# Mutating a minibinder against a cyanobacterial response regulator

Our target is the complementary adaptation response regulator homolog from Cyanobacteriota, possibly just one domain of it.

Target sequence: MEKQSCNPADLMDQATETRQPNACGHETRPRTILIIDDEEAIQMVIRFGLQMTASWTVLTADSGLTGVQIAQAEQPDAILLDYMMPKMDGMATLKALQSCSETNRIPVIFLTAKVQSLEEQLQTLGISGVITKPFNALDLSKQIAKILEWIE

Starting binder sequence: QRRERLRRLTREERREIMEILKEIDRAMKGGDLGEAERLAARLKRFLEKYKDSPNEPMQFYLSAIRSFLEEIEEMIEEAKEQ

Predicted structure:
Amino acid sequence: MEKQSCNPADLMDQATETRQPNACGHETRPRTILIIDDEEAIQMVIRFGLQMTASWTVLTADSGLTGVQIAQAEQPDAILLDYMMPKMDGMATLKALQSCSETNRIPVIFLTAKVQSLEEQLQTLGISGVITKPFNALDLSKQIAKILEWIE
Amino acid sequence: QRRERLRRLTREERREIMEILKEIDRAMKGGDLGEAERLAARLKRFLEKYKDSPNEPMQFYLSAIRSFLEEIEEMIEEAKEQ
């Protein structure tokens, strides 16, 4: 963490001093994704894939309770929620997120081992989509963006 | 003749997998591709013990990790060839 060896004397940077919110008009703002999954190894795999392919910020929670608390505090742009967790199942976690005005508008995507009935219940459950396990970590950002209709 | 018992990951083995993944992440971020490659290969060999397990939830878990390790190895190989 020590230090970027960035040379602040680069006049090209200063000559185009940018107060603009972003240098690219087609890019969306950086995204923050919260992963609620009790398998820490899976959390790490997802974090790596999202950071490498989309430069998104990834938050992790190993339980539904912790996930709701982080969602309230950090206001992620989307939540990947494991449908089956030992301490607080995915449905209970979803209901907790939906009952809080601070988190009820955050899109939720279920991460599950494959349940076609969940895809039929998207609107009834109020979730944005489903991603099945196993998944390819480097494809996740595209899948999320497609489900949520994010650019890129 | 002893039949190979069905294997399931213990909590300690799951923790070990997670620690190796953390080490791979640190090595990749630090630019130590040789260490990342060694760690990935080590974890792949560890996981081979379970490739024939009939436990579907465990196989989904292991398959995701194997796919990730192959992706890491491909990234490292491409970096070496450039």

Every structure and outcome here is a model's prediction, plausible but unverified by measurement.

## Round 1: R14→N

For the binder in complex with the target, R14→N is predicted to be an affinity-reducing change. In the starting design, this arginine on the binder's first helix forms a salt bridge with target E39. Asparagine is shorter and uncharged, and with it the binder cannot be placed reliably, so we may suspect that the charge pair matters. The starting design remains our reference, the best design so far, on which the next mutation is made.

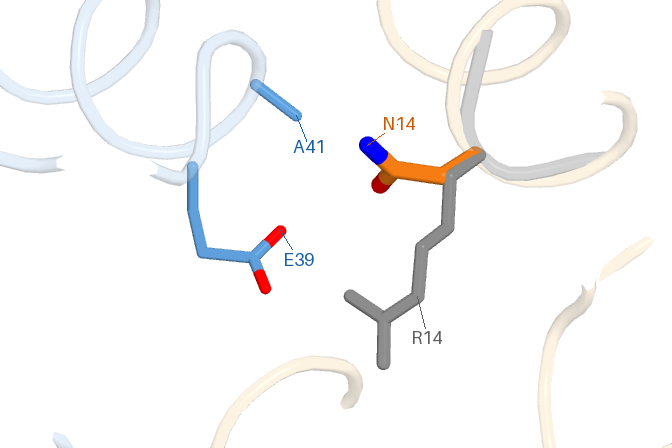
R14→N laid onto the reference pose near target E39 and A41, with the old side chain gray, the new one orange and target residues blue. Throughout, dashed lines are the polar contacts of just the one model drawn; the text counts only contacts that most of the models share.

## Round 2: F68→P

Basically, F68→P pushes predicted binding downward. The phenylalanine, on the binder's third helix, lies against target V45 and F48, while the proline variant has no dependable docking position. Proline removes a broad hydrophobic surface and tends to disrupt a helix, and either could be responsible. We keep F68.

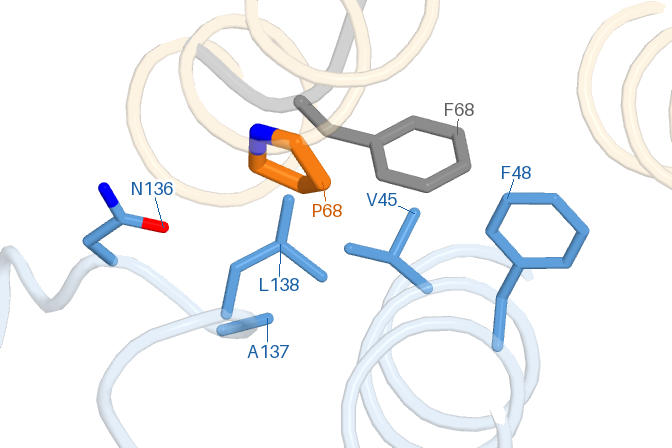
F68→P beside target V45, F48 and L138.

## Round 3: D25→E

Were the binder to take on D25→E, the expected result would be an improvement in binding. The aspartate on helix 1 touches target M44. Glutamate keeps that contact, reaches target F48 and forms a salt bridge with target R47, although binder M75 loses touch with F48. One extra methylene apparently carries the same charge to where it has a partner. E25 joins the reference.

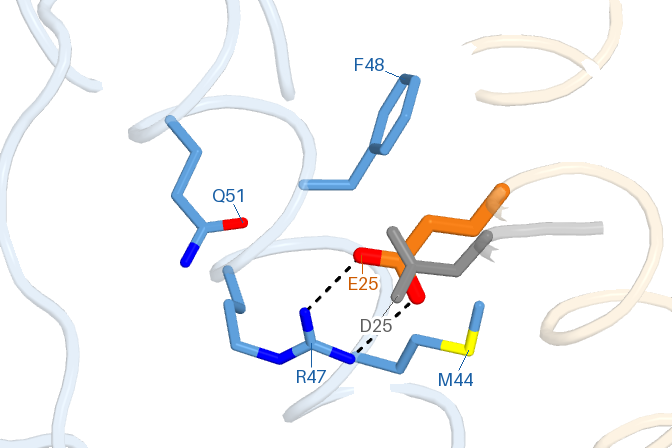
D25→E with target M44, R47, F48 and Q51.

## Round 4: L21→K

With L21→K on the binder, computed affinity falls far below that of the reference. The leucine on helix 1 nestles against target A41 and M44; with lysine, the binder's placement becomes uncertain. The likely problem is the cost of burying a charge against a nonpolar patch. Leucine stays.

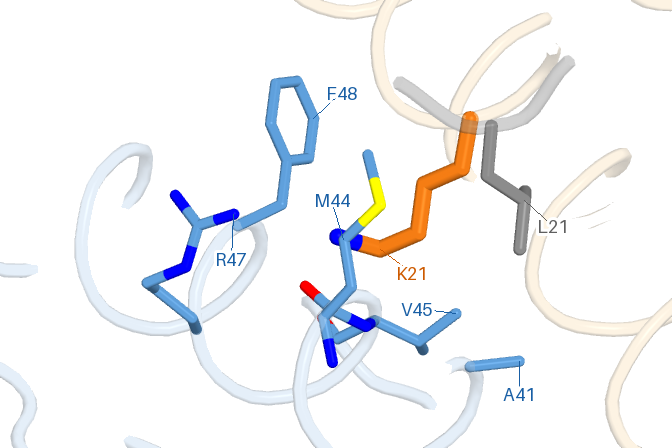
L21→K overlaid on the reference pose, among target A41, M44, V45 and F48.

## Round 5: S67→N

A note on S67→N: predicted binding goes up. The serine on helix 3 only grazes target F135 and N136, whereas asparagine hydrogen-bonds to the backbone of F135. Loops often leave backbone groups available for pairing, and the longer amide seems to span a gap that serine cannot. We carry N67 forward.

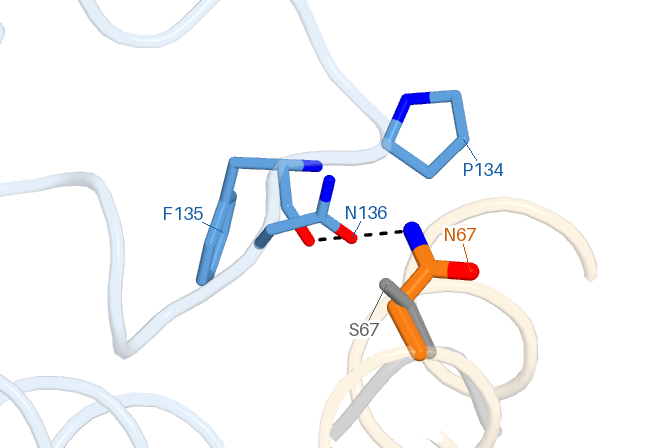
S67→N near target P134, F135 and N136, with the old binder laid onto the new pose.

## Round 6: K22→R, Y61→F and A64→K

In the modelled complex, K22→R, Y61→F and A64→K together are a strongly affinity-reducing change. In the reference, binder K22 on helix 1 touches target M44. On helix 3, Y61 covers target E39, A41 and I42, and A64 meets target F135. The variant has no trustworthy bound arrangement. A long, charged lysine may fit poorly where alanine sits, but we cannot separate the three mutations, and we keep none.

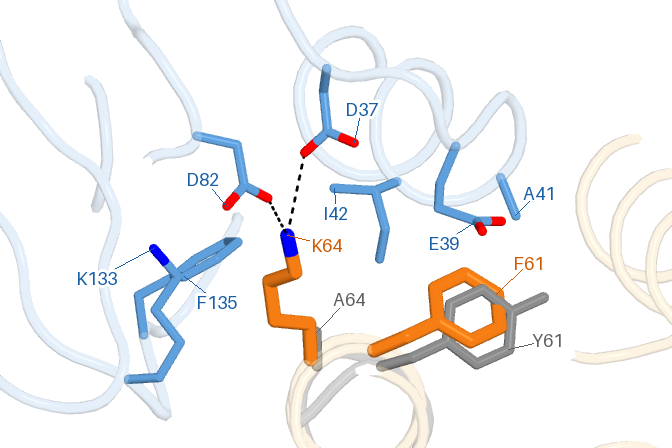
A64→K and Y61→F amid target E39, A41, I42, K133 and F135.

## Round 7: F60→I

Basically, F60→I pushes computed binding upward. This helix 3 position trades a contact with target A113 for one with target K133, and binder N67 gains contact with target N136. Lysine has a long hydrocarbon stem, and a compact aliphatic side chain may settle along that loop more comfortably than a ring does. I60 enters the reference.

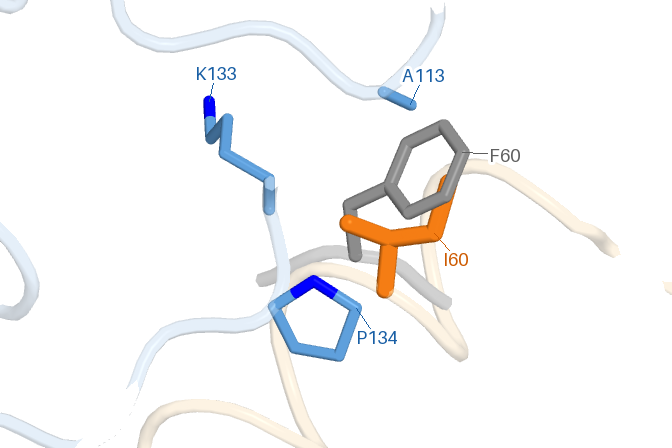
F60→I alongside target A113, K133 and P134.

## Round 8: I60→V, Y61→W and S63→I

Were the binder to take on I60→V, Y61→W and S63→I, we would expect a large loss of binding. All three lie on helix 3. Valine keeps target K133 and adds P134, tryptophan keeps target A41 and I42 but loses E39, and isoleucine touches P134 just as serine does. Now look further along the helix: binder N67 loses its hydrogen bonds to the target's F135 backbone and N136, along with its packing against N136. Perhaps the added bulk shifts the helix, though no single mutation can be blamed. The reference stands.

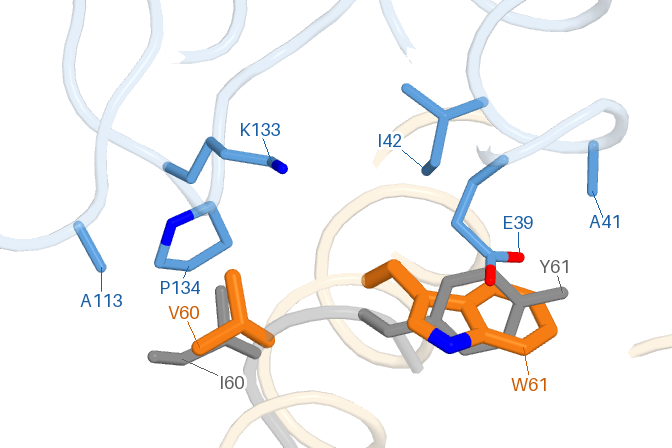
Y61→W and I60→V with target E39, A41, I42, K133 and P134.

## Round 9: R14→G

With R14→G on the binder, predicted affinity drops sharply relative to the reference. Here the arginine only brushes target E39. Glycine makes no lasting contact, while binder M75 picks up target M52. Those contacts do not explain so large a drop; lost electrostatic attraction and glycine's weak tendency to form helices may both contribute. We retain R14.

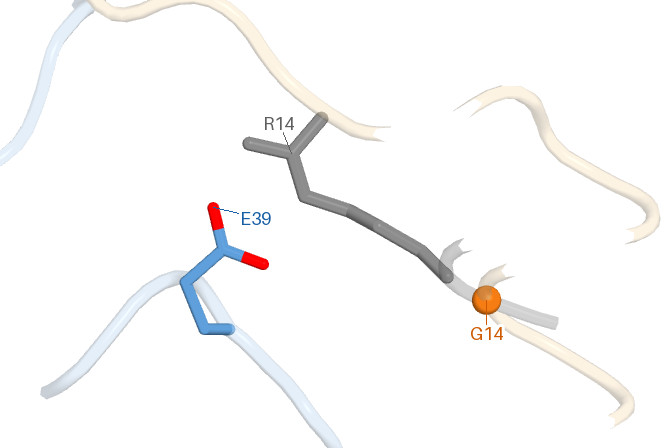
R14→G near target E39.

## Round 10: E71→Q

A note on E71→Q: modelled binding stays about where it is. Both versions of this helix 3 residue rest against target N136 and L138 and hydrogen-bond to the backbone of A137 and L138. Glutamine also removes a negative charge near target D139, and binder M75 gains target M52, with no clear net benefit. This suggests that the charge is dispensable when the hydrogen bonds survive. The reference keeps E71.

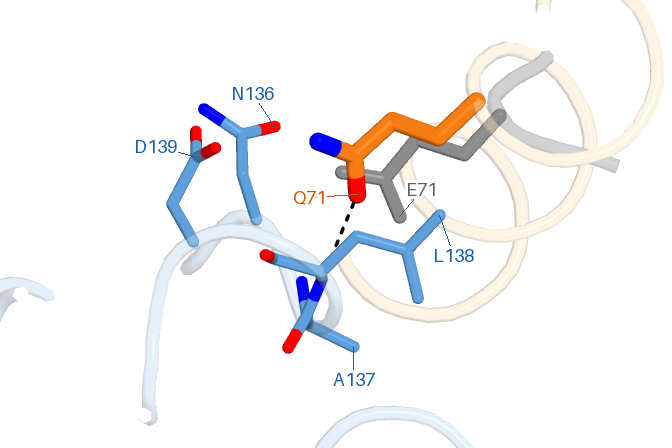
E71→Q facing target N136, A137, L138 and D139.

## Round 11: F68→M

For the binder on its target, F68→M is predicted to be a strongly affinity-reducing change. The ring again starts against target V45 and F48, and without it the binder finds no convincing position. Methionine is hydrophobic and comfortable in a helix, so alongside the proline result, this points to a need for the flat, rigid aromatic surface itself. F68 remains.

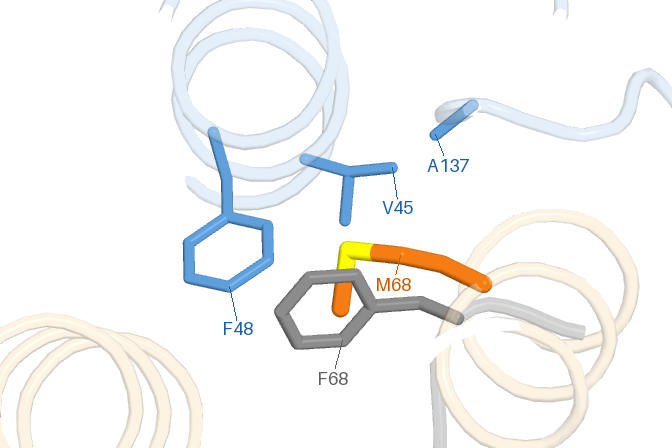
F68→M next to target V45, F48 and A137.

## Round 12: M18→V

Basically, M18→V moves predicted binding neither up nor down. Valine on helix 1 touches target E40, A41 and M44, as methionine does, so the smaller side chain seems sufficient. Binder E25 slips off target M44 and binder N67 loses its packing against target N136, at no evident cost. We leave the reference unchanged.

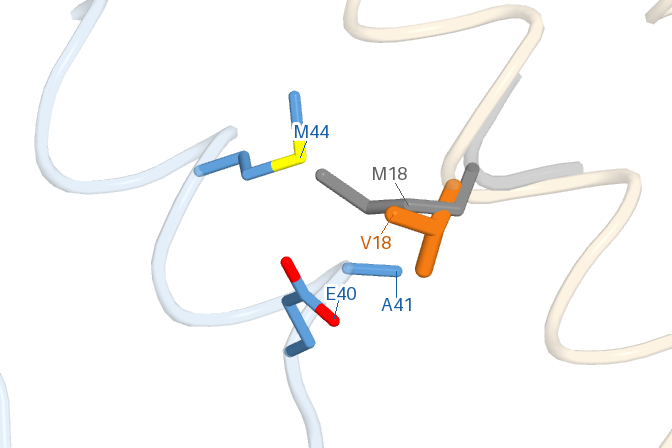
M18→V against target E40, A41 and M44.

## Round 13: R14→N

Were the current reference to take on R14→N, the computed result would be a loss of binding. Arginine's faint touch on target E39 gives way to no persistent contact. Meanwhile, binder M75 gains target M52 and binder I72 loses target F48. Every neutral replacement we have seen here fares worse, which hints that the positive charge helps even without close contact. Arginine stays.

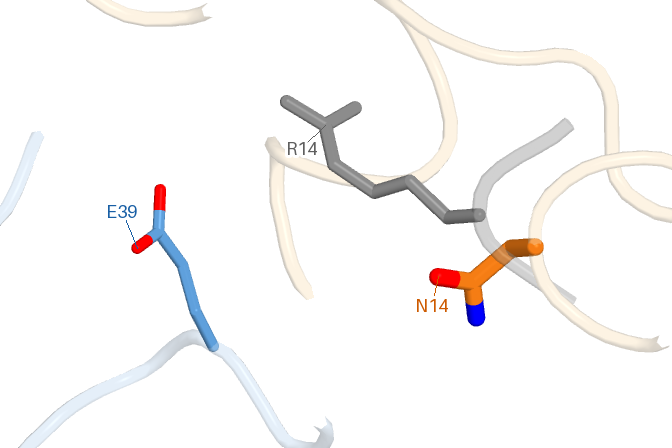
R14→N with target E39.

## Round 14: M18→V, A64→I and E70→R

With M18→V, A64→I and E70→R on the binder, predicted affinity increases relative to the reference. Where alanine touches only target F135, isoleucine reaches I42, K133 and P134 as well. R70 on helix 3 skims target N136, where glutamate has no stable contact, and V18 keeps target E40 and A41 but gives up M44. Elsewhere, binder E71 gains target A137, while binder L21 and E25 lose target V45 and M44, respectively.

Since M18→V alone makes little difference, it is tempting to credit I64 with filling the space between the target's helix and loop. That remains an inference, because neither I64 nor R70 appears alone. All three go forward.

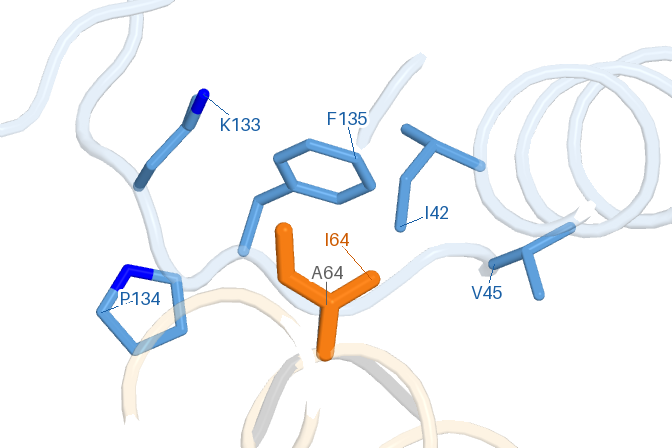
A64→I among target I42, V45, K133, P134 and F135.

## Round 15: E71→Q

A note on E71→Q in this new setting: expected binding stays put. Glutamine preserves the hydrogen bonds to the backbone of target A137 and L138, though it no longer packs against A137. Binder V18 and L21 pick up target M44 and V45, respectively. Acid and amide again look interchangeable, and we stay with E71.

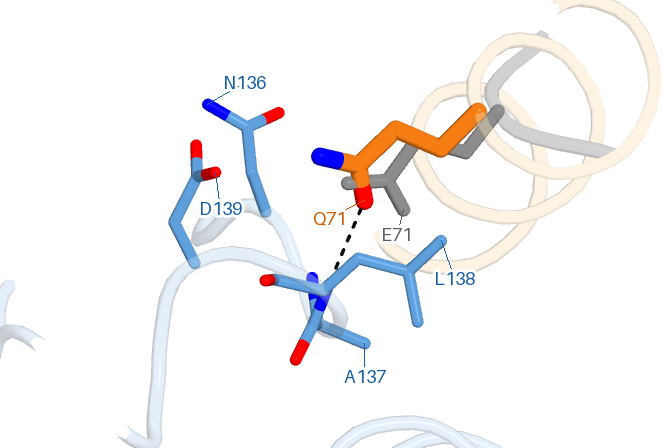
E71→Q beside target N136, A137, L138 and D139.

## Round 16: V18→R, F68→W and E71→F

In the predicted complex, V18→R, F68→W and E71→F together are an affinity-reducing change. Arginine keeps valine's contacts and adds a salt bridge to target E40, and tryptophan still covers target V45 and F48. F71 meets target F48, M52, T53 and L138, but cannot make glutamate's backbone hydrogen bonds. Binder N67 also loses its hydrogen bond to target N136, and binder M75 leaves target L138. The new contacts may not repay the lost polar ones, although the three effects are entangled. None is kept.

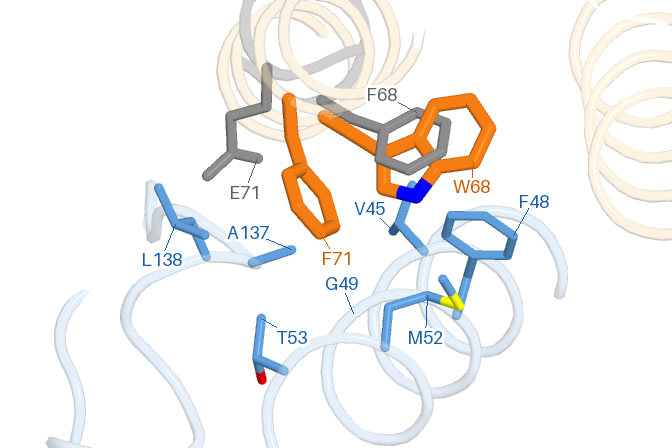
E71→F and F68→W with target V45, F48, M52, T53 and L138.

## Round 17: K22→Q

Basically, K22→Q leaves computed binding where it is. Glutamine gives up lysine's salt bridge with target E40 but still leans on target M44, which binder V18 now touches too. That salt bridge seems to add little, as often happens when water competes for the charges. K22 remains in the reference.

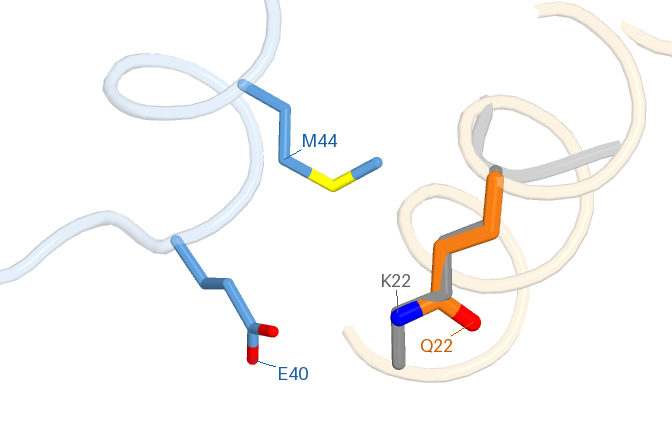
K22→Q near target E40 and M44.

## Round 18: K22→V, Y61→F and N67→Y

Were the binder to take on K22→V, Y61→F and N67→Y, the predicted result would be weaker binding. V22 keeps target M44 without the E40 salt bridge, and F61 retains tyrosine's contacts. Y67 lies along target P134, F135 and N136, but asparagine's hydrogen bonds are gone. Binder I64 loses target K133, and binder E71 loses its packing and backbone bond at target A137 while gaining a hydrogen bond to N136. Disturbed bonding along this loop is a plausible cause, though not an isolated one. The reference holds.

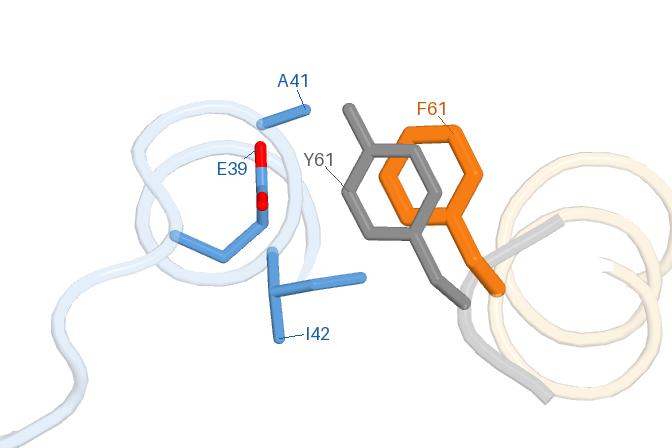
Y61→F against target E39, A41 and I42.

## Round 19: I17→E, Y61→F and I72→A

With I17→E, Y61→F and I72→A on the binder, modelled affinity falls far below the reference. Beforehand, I17 on helix 1 just reaches target A41, Y61 covers target E39, A41 and I42, and I72 on helix 3 touches target F48. The variant cannot be docked with any certainty. A new acid near target E39 and E40, a missing hydroxyl and thinner cover for F48 could each contribute. We keep none of them.

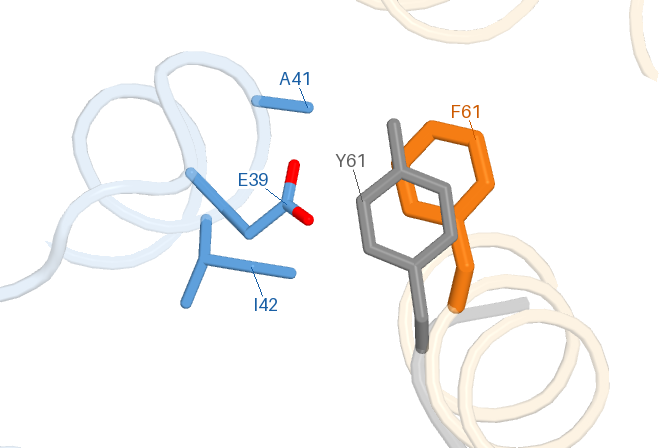
Y61→F superimposed on the reference pose, with target E39, A41 and I42.

## What this target wants from a binder

The best design comes from round 14 and carries M18→V, D25→E, F60→I, A64→I, S67→N and E70→R. It is predicted to bind far better than the starting design, with a confidently modelled interface.

Final binder sequence: QRRERLRRLTREERREIVEILKEIERAMKGGDLGEAERLAARLKRFLEKYKDSPNEPMQIYLSIIRNFLREIEEMIEEAKEQ

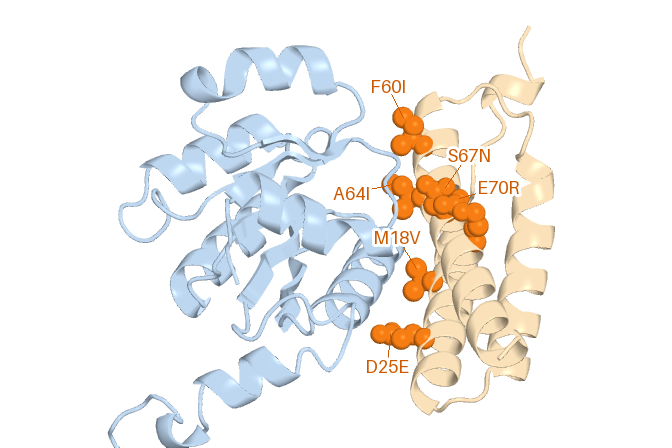
The whole final complex, with the target pale blue, the binder pale orange and side chains that differ from the start as orange spheres.

So what do the predictions favor? First, hydrophobic cover for the target helix bearing A41, M44, V45 and F48. That means leucine at binder position 21 and phenylalanine at 68, supported by M28 and I72, with valine or methionine at 18.

Second, they favor a close fit along target K133 through L138. Binder I60 and I64 supply aliphatic contacts, though the contribution of I64 is inferred. Binder N67 and either glutamate or glutamine at 71 supply hydrogen bonds to the target backbone.

Third, they favor particular charges: binder E25 reaching target R47, and binder R14 near target E39. The charge at binder position 22 looks optional. Tyrosine is the cautious choice at binder position 61, since every variant replacing it fares worse, although always in company with other mutations.

The predictions argue against putting lysine at binder position 21, removing the ring at 68 or neutralizing 14. More tentatively, they also discourage trading the hydrogen bonds at 67 and 71 for bulky aromatic contacts.